Nanobody design against a Stenotrophomonas carrier domain-containing protein

Target, the carrier domain-containing protein from Stenotrophomonas: MNTELNLQDLRRLTAAHLGRPLEEIGSQQRLVEDLEIDSLEMHALLIQIEEAGGTLPDAEALRDVVTLADLYRAMVGPDAPPWSA

Starting nanobody, numbered sequentially along the chain: DVQLVESGGGSVQAGGSLRLSCAASGKTDGIYLMGWFRQAPGKEREGVAAGWTSDGDTYYADSVKGRFTVSLDNAENTVYLQMNSLKPEDTALYYCAAEVELIDSYGLIEDVLYWGQGTQVTVSS

Folding the sequences together gives this model.
């Protein structure tokens, strides 16, 4: 699995995708309740992530994702280094 | 700001054990990941073990799996590294690290990685 895209890269990608300043996009914010990402917007975000070189989690892994950090953890898996830098 | 203070380093014979501790102080509310790196002479700093504060999930480098155990005490903002079955190749300066989400009074968010000063672990054969 390619893990070159770290958590801060995901924050930046998400901010760019939403058209919002990076400082409004926190790794611990909830995707739906705080960032207002519905299922259609989530699909669009996942496409942007894959185009940037990220590995997408399967649909089962996505069911337990609540925060942006949860999405990151689902993308890289439990054996990948967790550090943002 | 967050300050990290490591302790517990020292010298042991191969096969021995050491327990490292790292206490965080300052703006600790936003700590979401704590763990350990190490740097041996002539080598790059490498991640050793880490724990997520939200659910206690852990990460270990392959070279230490089964021998090292990371644990967190969220109430004390402290991370521990229990190092068993130590080998000479574990000799390194061990750094505590914490990733912190900082939110200012205006709601602006920044993620920052903080480092301790390091504690030396020396394993002799």
């Amino acid at each position: 699995m390619n893990t070159e895209l770290n958590l801060q890269d995901l924050r930046r990608l998400t901010a760019a995708h939403l058209g919002r300043p990076l400082e409004e996009i926190g790794s611990q914010q909830r995707l739906v309740e705080d960032l207002e990402i519905d299922s259609l917007e989530m699909h669009a975000l996942l496409i942007q992530i894959e185009e940037a070189g990220g590995t997408l989690p399967d649909a089962e892994a996505l069911r337990d994702v609540v925060t942006l950090a949860d999405l990151y953890r689902a993308m890289v898996g439990p054996d990948a280094p967790p550090w943002s830098a | 700001d967050v300050q990290l203070v490591e302790s517990g380093g020292g010298s042991v014979q191969a096969g021995g054990s050491l327990r490292l501790s790292c206490a965080a102080s300052g703006k600790t509310d936003g700590i979401y990941l704590m763990g350990w790196f190490r740097q041996a002479p002539g080598k790059e700093r490498e991640g050793v073990a880490a724990g997520w504060t939200s659910d206690g999930d852990t990460y270990y480098a392959d070279s230490v799996k089964g021998r090292f155990t990371v644990s967190l005490d969220n109430a004390e903002n402290t991370v521990y590294l229990q190092m068993n079955s130590l080998k000479p190749e574990d000799t390194a300066l061990y750094y505590c690290a914490a990733e912190v989400e900082l939110i200012d009074s205006y709601g602006l968010i920044e993620d920052v990685l903080y480092w301790g000063q390091g504690t030396q672990v020396t394993v002799s054969s």

Every structure and binding outcome here was computed, and none was measured.

Candidate 1 paired the binder mutations T58W in CDR2 and G107E in CDR3, where the original residues only grazed target P78 and E23, respectively. In silico, the pair lowered affinity, so the starting design remained the incumbent. The variant could not be placed reliably, leaving no contacts to explain the loss.

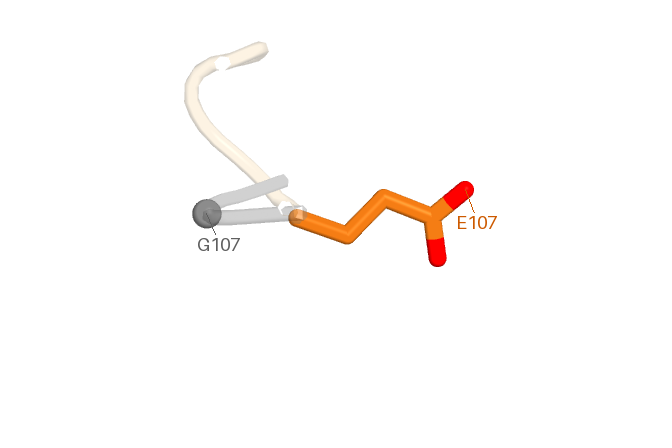
G107E superposed on the earlier pose, with the old residue gray and the new orange; target residues, otherwise blue, are too distant to appear. The close-ups each come from a single predicted structure, whose polar contacts are dashed; the text follows the consensus of the predictions, so the two can differ.

Candidate 2 combined Y32F in CDR1 with D111E in CDR3. Y32 lay against target L7 and Q28, while D111 hydrogen-bonded to target Q8 and S27 and touched R11. This variant's predicted hold was far stronger, and it became the incumbent. F32 kept the same neighbors, and E111 kept both hydrogen bonds while adding one to the target S27 backbone. Glutamate's longer reach may have helped, though neither mutation was tested alone.

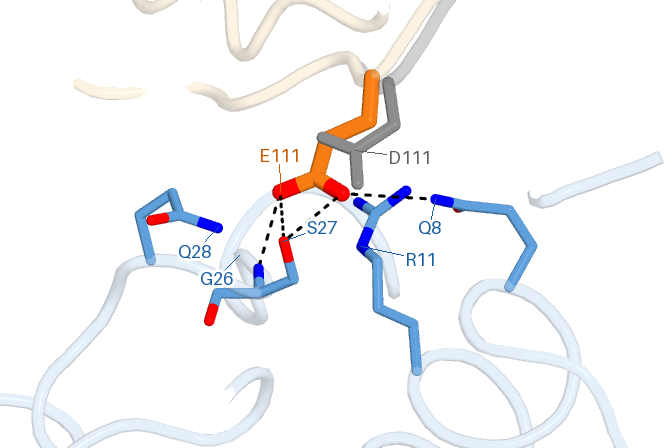
D111E with target Q8, R11, G26, S27 and Q28.

Candidate 3 made F32I, replacing the ring that rested on target L7 and Q28. The computed verdict was that it destabilized binding. I32 retained only Q28, and a new hydrogen bond from binder S54 to target R73 did not compensate. Reaching L7 probably took an aromatic ring.

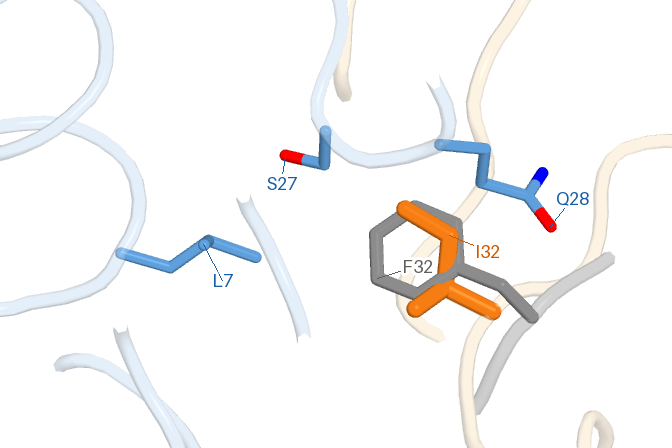
F32I with target L7, S27 and Q28.

Candidate 4 introduced W52D and Y59W in CDR2. W52 had leaned on target R73 and P82, and Y59 had lain along target D79 through P82. Modelled affinity fell. D52 formed a salt bridge with R73 but gave up P82, while W59 added hydrogen bonds to the target backbone at D79 and A80. These polar gains may not have repaid the lost ring at 52, but the two effects could not be separated.

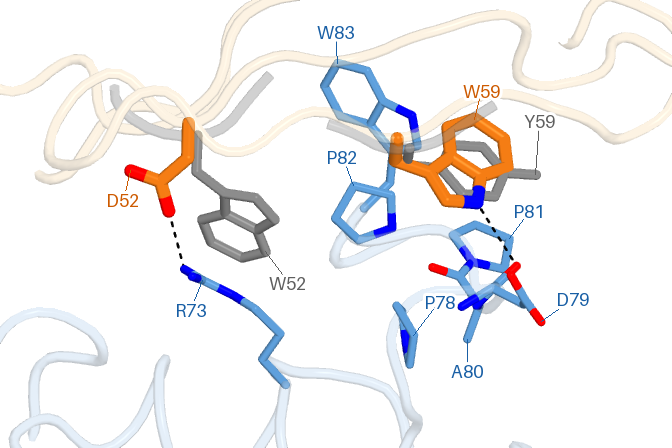
W52D and Y59W with target R73 and P78 through W83.

Candidate 5 carried L113I, at a CDR3 leucine touching target W83. The binder's predicted hold was essentially unchanged, and the incumbent stayed. I113 only brushed target W83, S84 and A85, suggesting that the leucine's contact had contributed little.

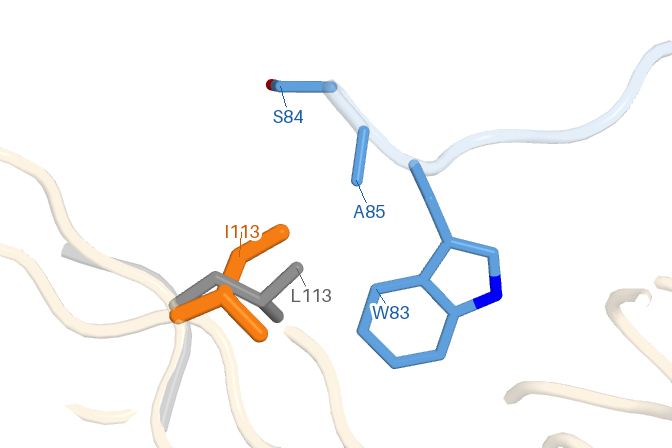
L113I with target W83, S84 and A85.

Candidate 6 joined A50P in CDR2 to I103Y in CDR3. A50 sat against target W83, and I103 scarcely reached target Q29. The pair was computed to be strongly destabilizing for binding. P50 touched target P82 as well as W83, while Y103 stayed peripheral. Proline may have strained the binder's strand or crowded W83, though the tyrosine could also have contributed.

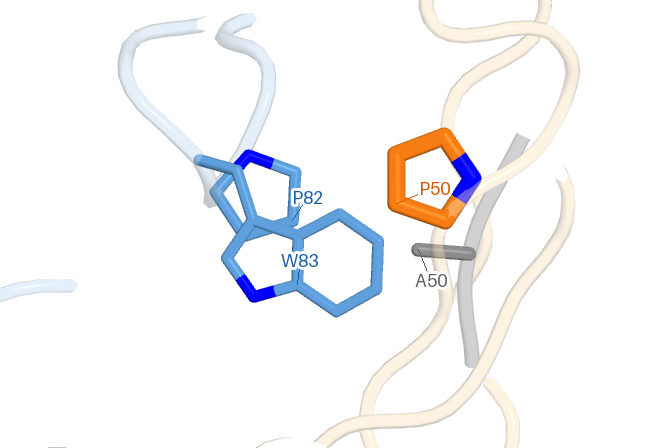
A50P with target P82 and W83.

Candidate 7 made I109S in CDR3. The isoleucine rested on target G26 and Q29, and its backbone hydrogen-bonded to that of target E23. In silico, affinity dropped sharply, and no dependable pose emerged. Although serine has the same backbone groups, the larger nonpolar side chain was probably needed to seat the loop.

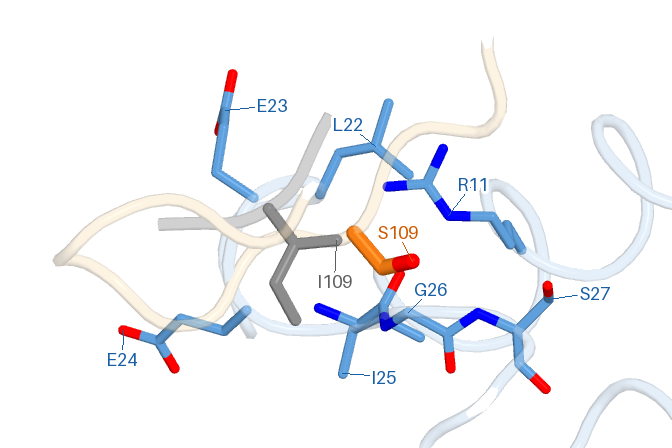
I109S superposed on the earlier pose, with target R11 and L22 through S27.

Candidate 8 changed only the alanine beside target W83, with A50I. The modelled hold was weaker. I50 reached target P82 as well as W83, just as proline had, so extra contact again brought no benefit. This spot seemed to suit a small side chain.

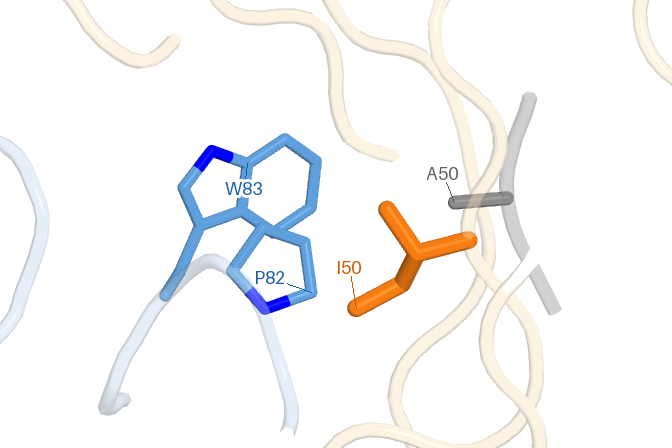
A50I with target P82 and W83.

Candidate 9 introduced E101G in CDR3, where the glutamate lay against target Q28 and hydrogen-bonded to the backbone of S27 and Q28. The prediction was a large destabilization of binding. G101 made no persistent contact, and binder W52 shifted from target P82 to Y72. Removing the side chain probably released an anchor, and glycine may also have loosened the loop.

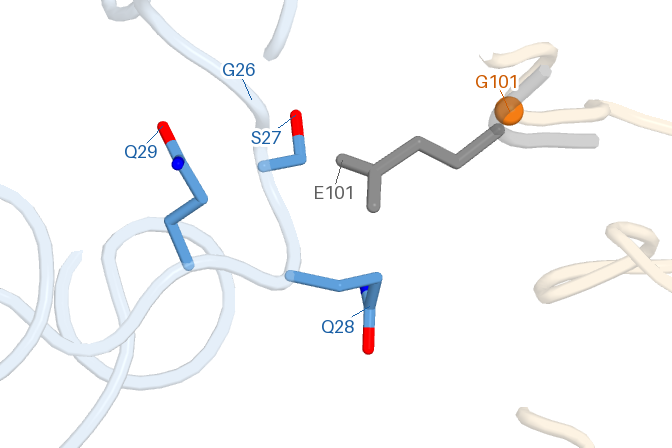
E101G with target G26, S27, Q28 and Q29.

Candidate 10 combined W52E with I109Y, replacing the ring on target R73 and P82 and the isoleucine on target G26 and Q29. Computed affinity fell steeply. The complex had no trustworthy arrangement, so neither mutation could be singled out, although both altered established packing.

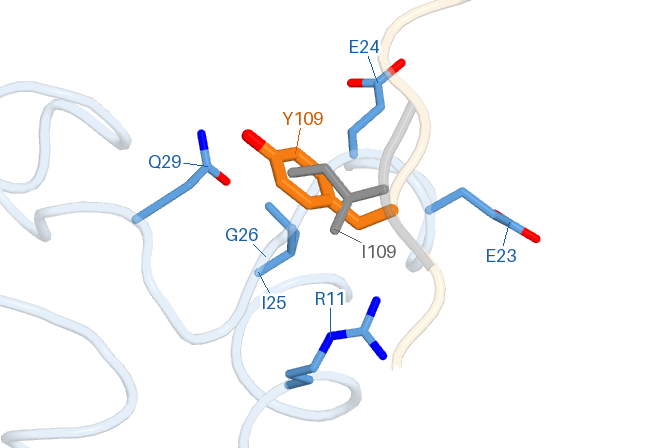
I109Y with target R11, E23 through G26, and Q29.

Candidate 11 carried G107E and E111A. G107 had skimmed target E23, whereas E111 had hydrogen-bonded to target Q8 and S27. The variant's predicted hold was much weaker. E107 found no lasting partner, A111 merely touched Q8, and binder E101 lost its packing against target Q28. The missing E111 hydrogen bonds were the likeliest cause, but G107E had now appeared in two losing pairs.

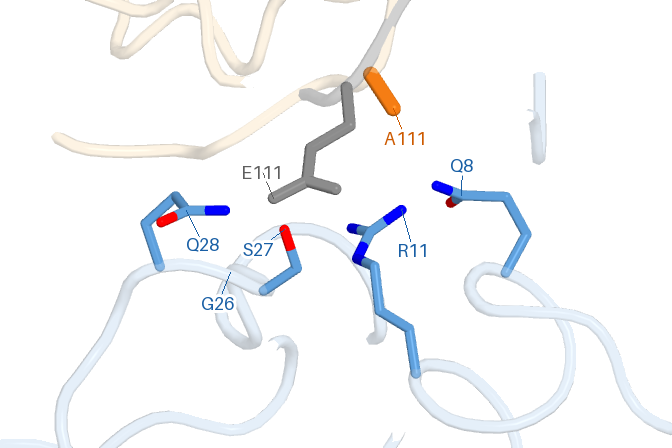
E111A with target Q8, R11, G26, S27 and Q28.

Candidate 12 paired F32T with Y59W, changing the rings that met target L7 and Q28 and target D79 through P82, respectively. In silico, this greatly reduced affinity. T32 lost L7, as isoleucine had, and binder I109 slipped off target Q29, while W59 again bonded to the target backbone. This fitted a need for a ring at 32, without excluding a cost from W59.

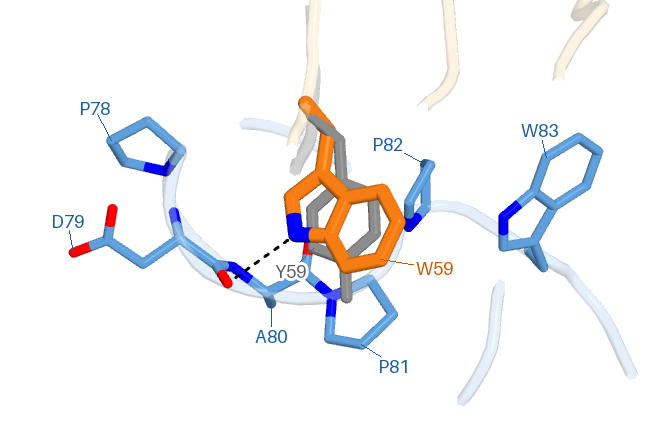
Y59W with target P78 through W83.

Candidate 13 made D55L in CDR2, at an aspartate salt-bridged to target R73. The computed effect on binding was destabilizing. L55 only grazed target D70 and R73, and the loss probably reflected leucine's inability to pair with the arginine's positive charge.

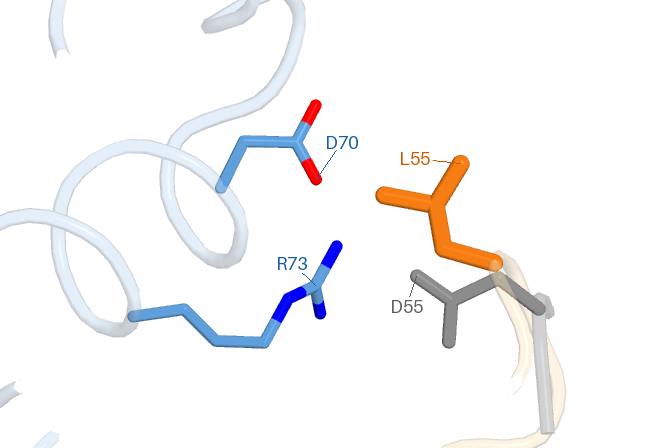
D55L with target D70 and R73.

Candidate 14 introduced G35W in CDR1, where the glycine made marginal contact with target W83. The binder's modelled hold weakened. W35 pressed against target P82 and W83, and binder E111 gained a salt bridge to target R11. These gains did not explain the result, though so large a ring may have crowded the pocket.

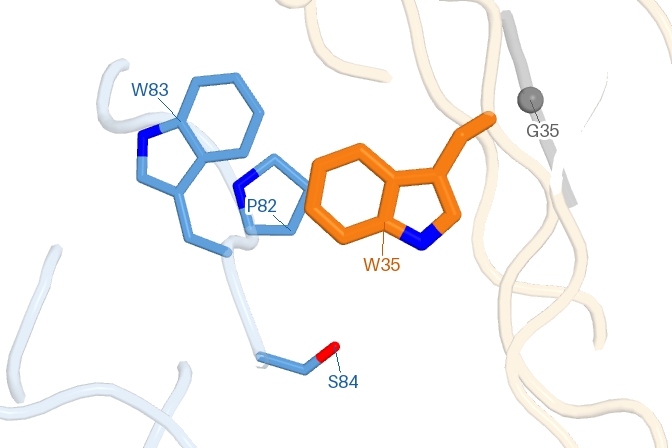
G35W with target P82, W83 and S84.

Candidate 15 carried A97F at the base of CDR3, where the alanine touched target W83. Predicted affinity rose, and this became the incumbent. F97 kept that contact, binder Y59 now reached W83 too, and binder L113 met target A85, although binder E99 lost a hydrogen bond to target Q8. The phenyl ring probably filled spare room around the target tryptophan.

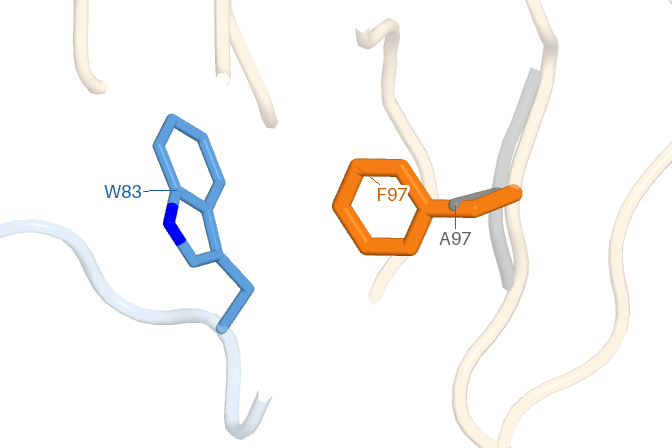
A97F with target W83.

Candidate 16 made L108W in CDR3, at a leucine resting on target E23. The computed verdict was roughly neutral, and the incumbent stayed. W108 met the same residue and nothing more, so its extra bulk apparently went unused.

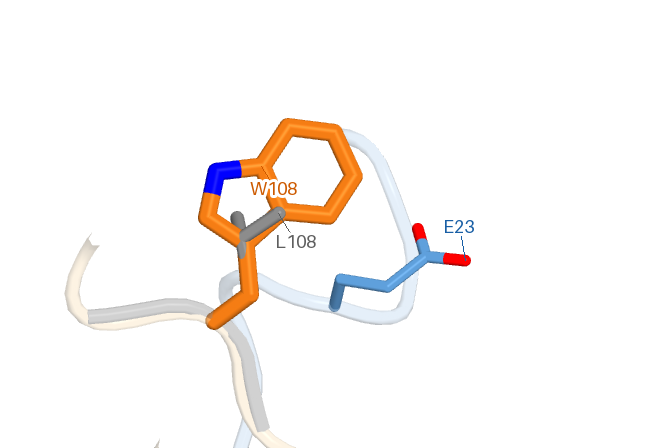
L108W with target E23.

Candidate 17 combined E101Q and I103T. In the incumbent, E101 hydrogen-bonded to target Q29 and the backbone of S27 and Q28, while I103 just brushed Q29. The predicted hold was about the same, and neither mutation was kept. T103 had no stable contact, and Q101 lost the Q29 bond but preserved those to the backbone. Set beside E101G, this suggested that hydrogen bonding mattered more here than charge.

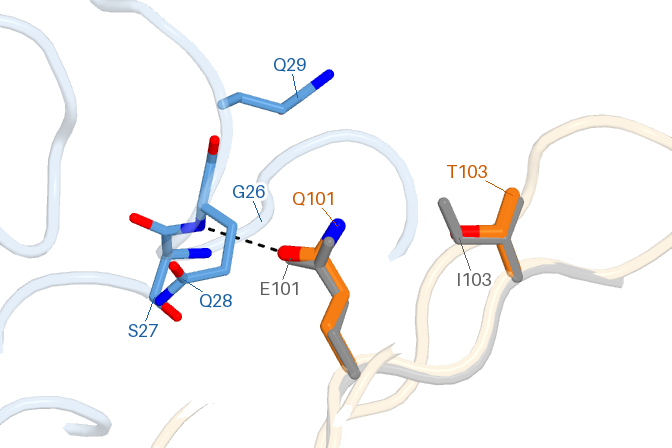
E101Q and I103T with target G26, S27, Q28 and Q29.

The best design was candidate 15, carrying Y32F, A97F and D111E. It had a confidently modelled interface and was predicted to bind far better than the starting nanobody.

Final sequence: DVQLVESGGGSVQAGGSLRLSCAASGKTDGIFLMGWFRQAPGKEREGVAAGWTSDGDTYYADSVKGRFTVSLDNAENTVYLQMNSLKPEDTALYYCFAEVELIDSYGLIEEVLYWGQGTQVTVSS

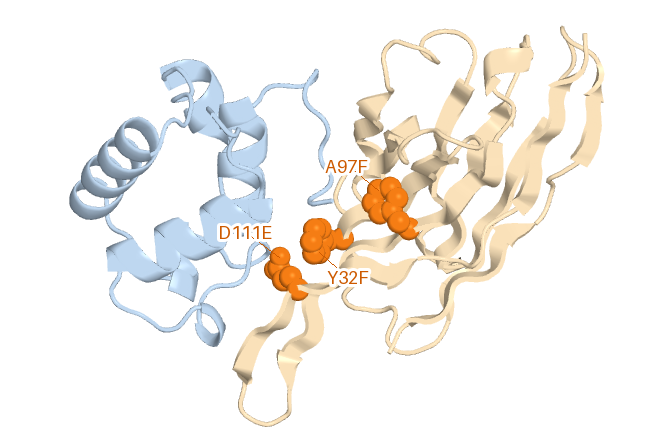
The final complex, with the target pale blue, the binder pale orange and the side chains changed by Y32F, A97F and D111E as orange spheres.

Overall, the predictions favored a binder that gripped two parts of this target. Around target P82 and W83, they favored a nonpolar pocket lined by binder L33, F37, A50, Y59 and F97, with added bulk helping at 97 but hurting at 35 and 50. Nearby, target R73 was best met by binder W52 and the acidic D55 and D57.

Along target E23 through Q29 and the adjacent helix, the predictions favored an aromatic ring at binder position 32, isoleucine at 109, glutamate at 111 and a hydrogen-bonding glutamate or glutamine at 101. Shrinking those side chains was disfavored, whereas L108W and L113I made little difference. G107E and Y59W appeared only in losing pairs, so their own effects remained uncertain. Added contacts alone were a poor guide to predicted affinity, and the safer course was to keep these anchors and add bulk only where there seemed to be room.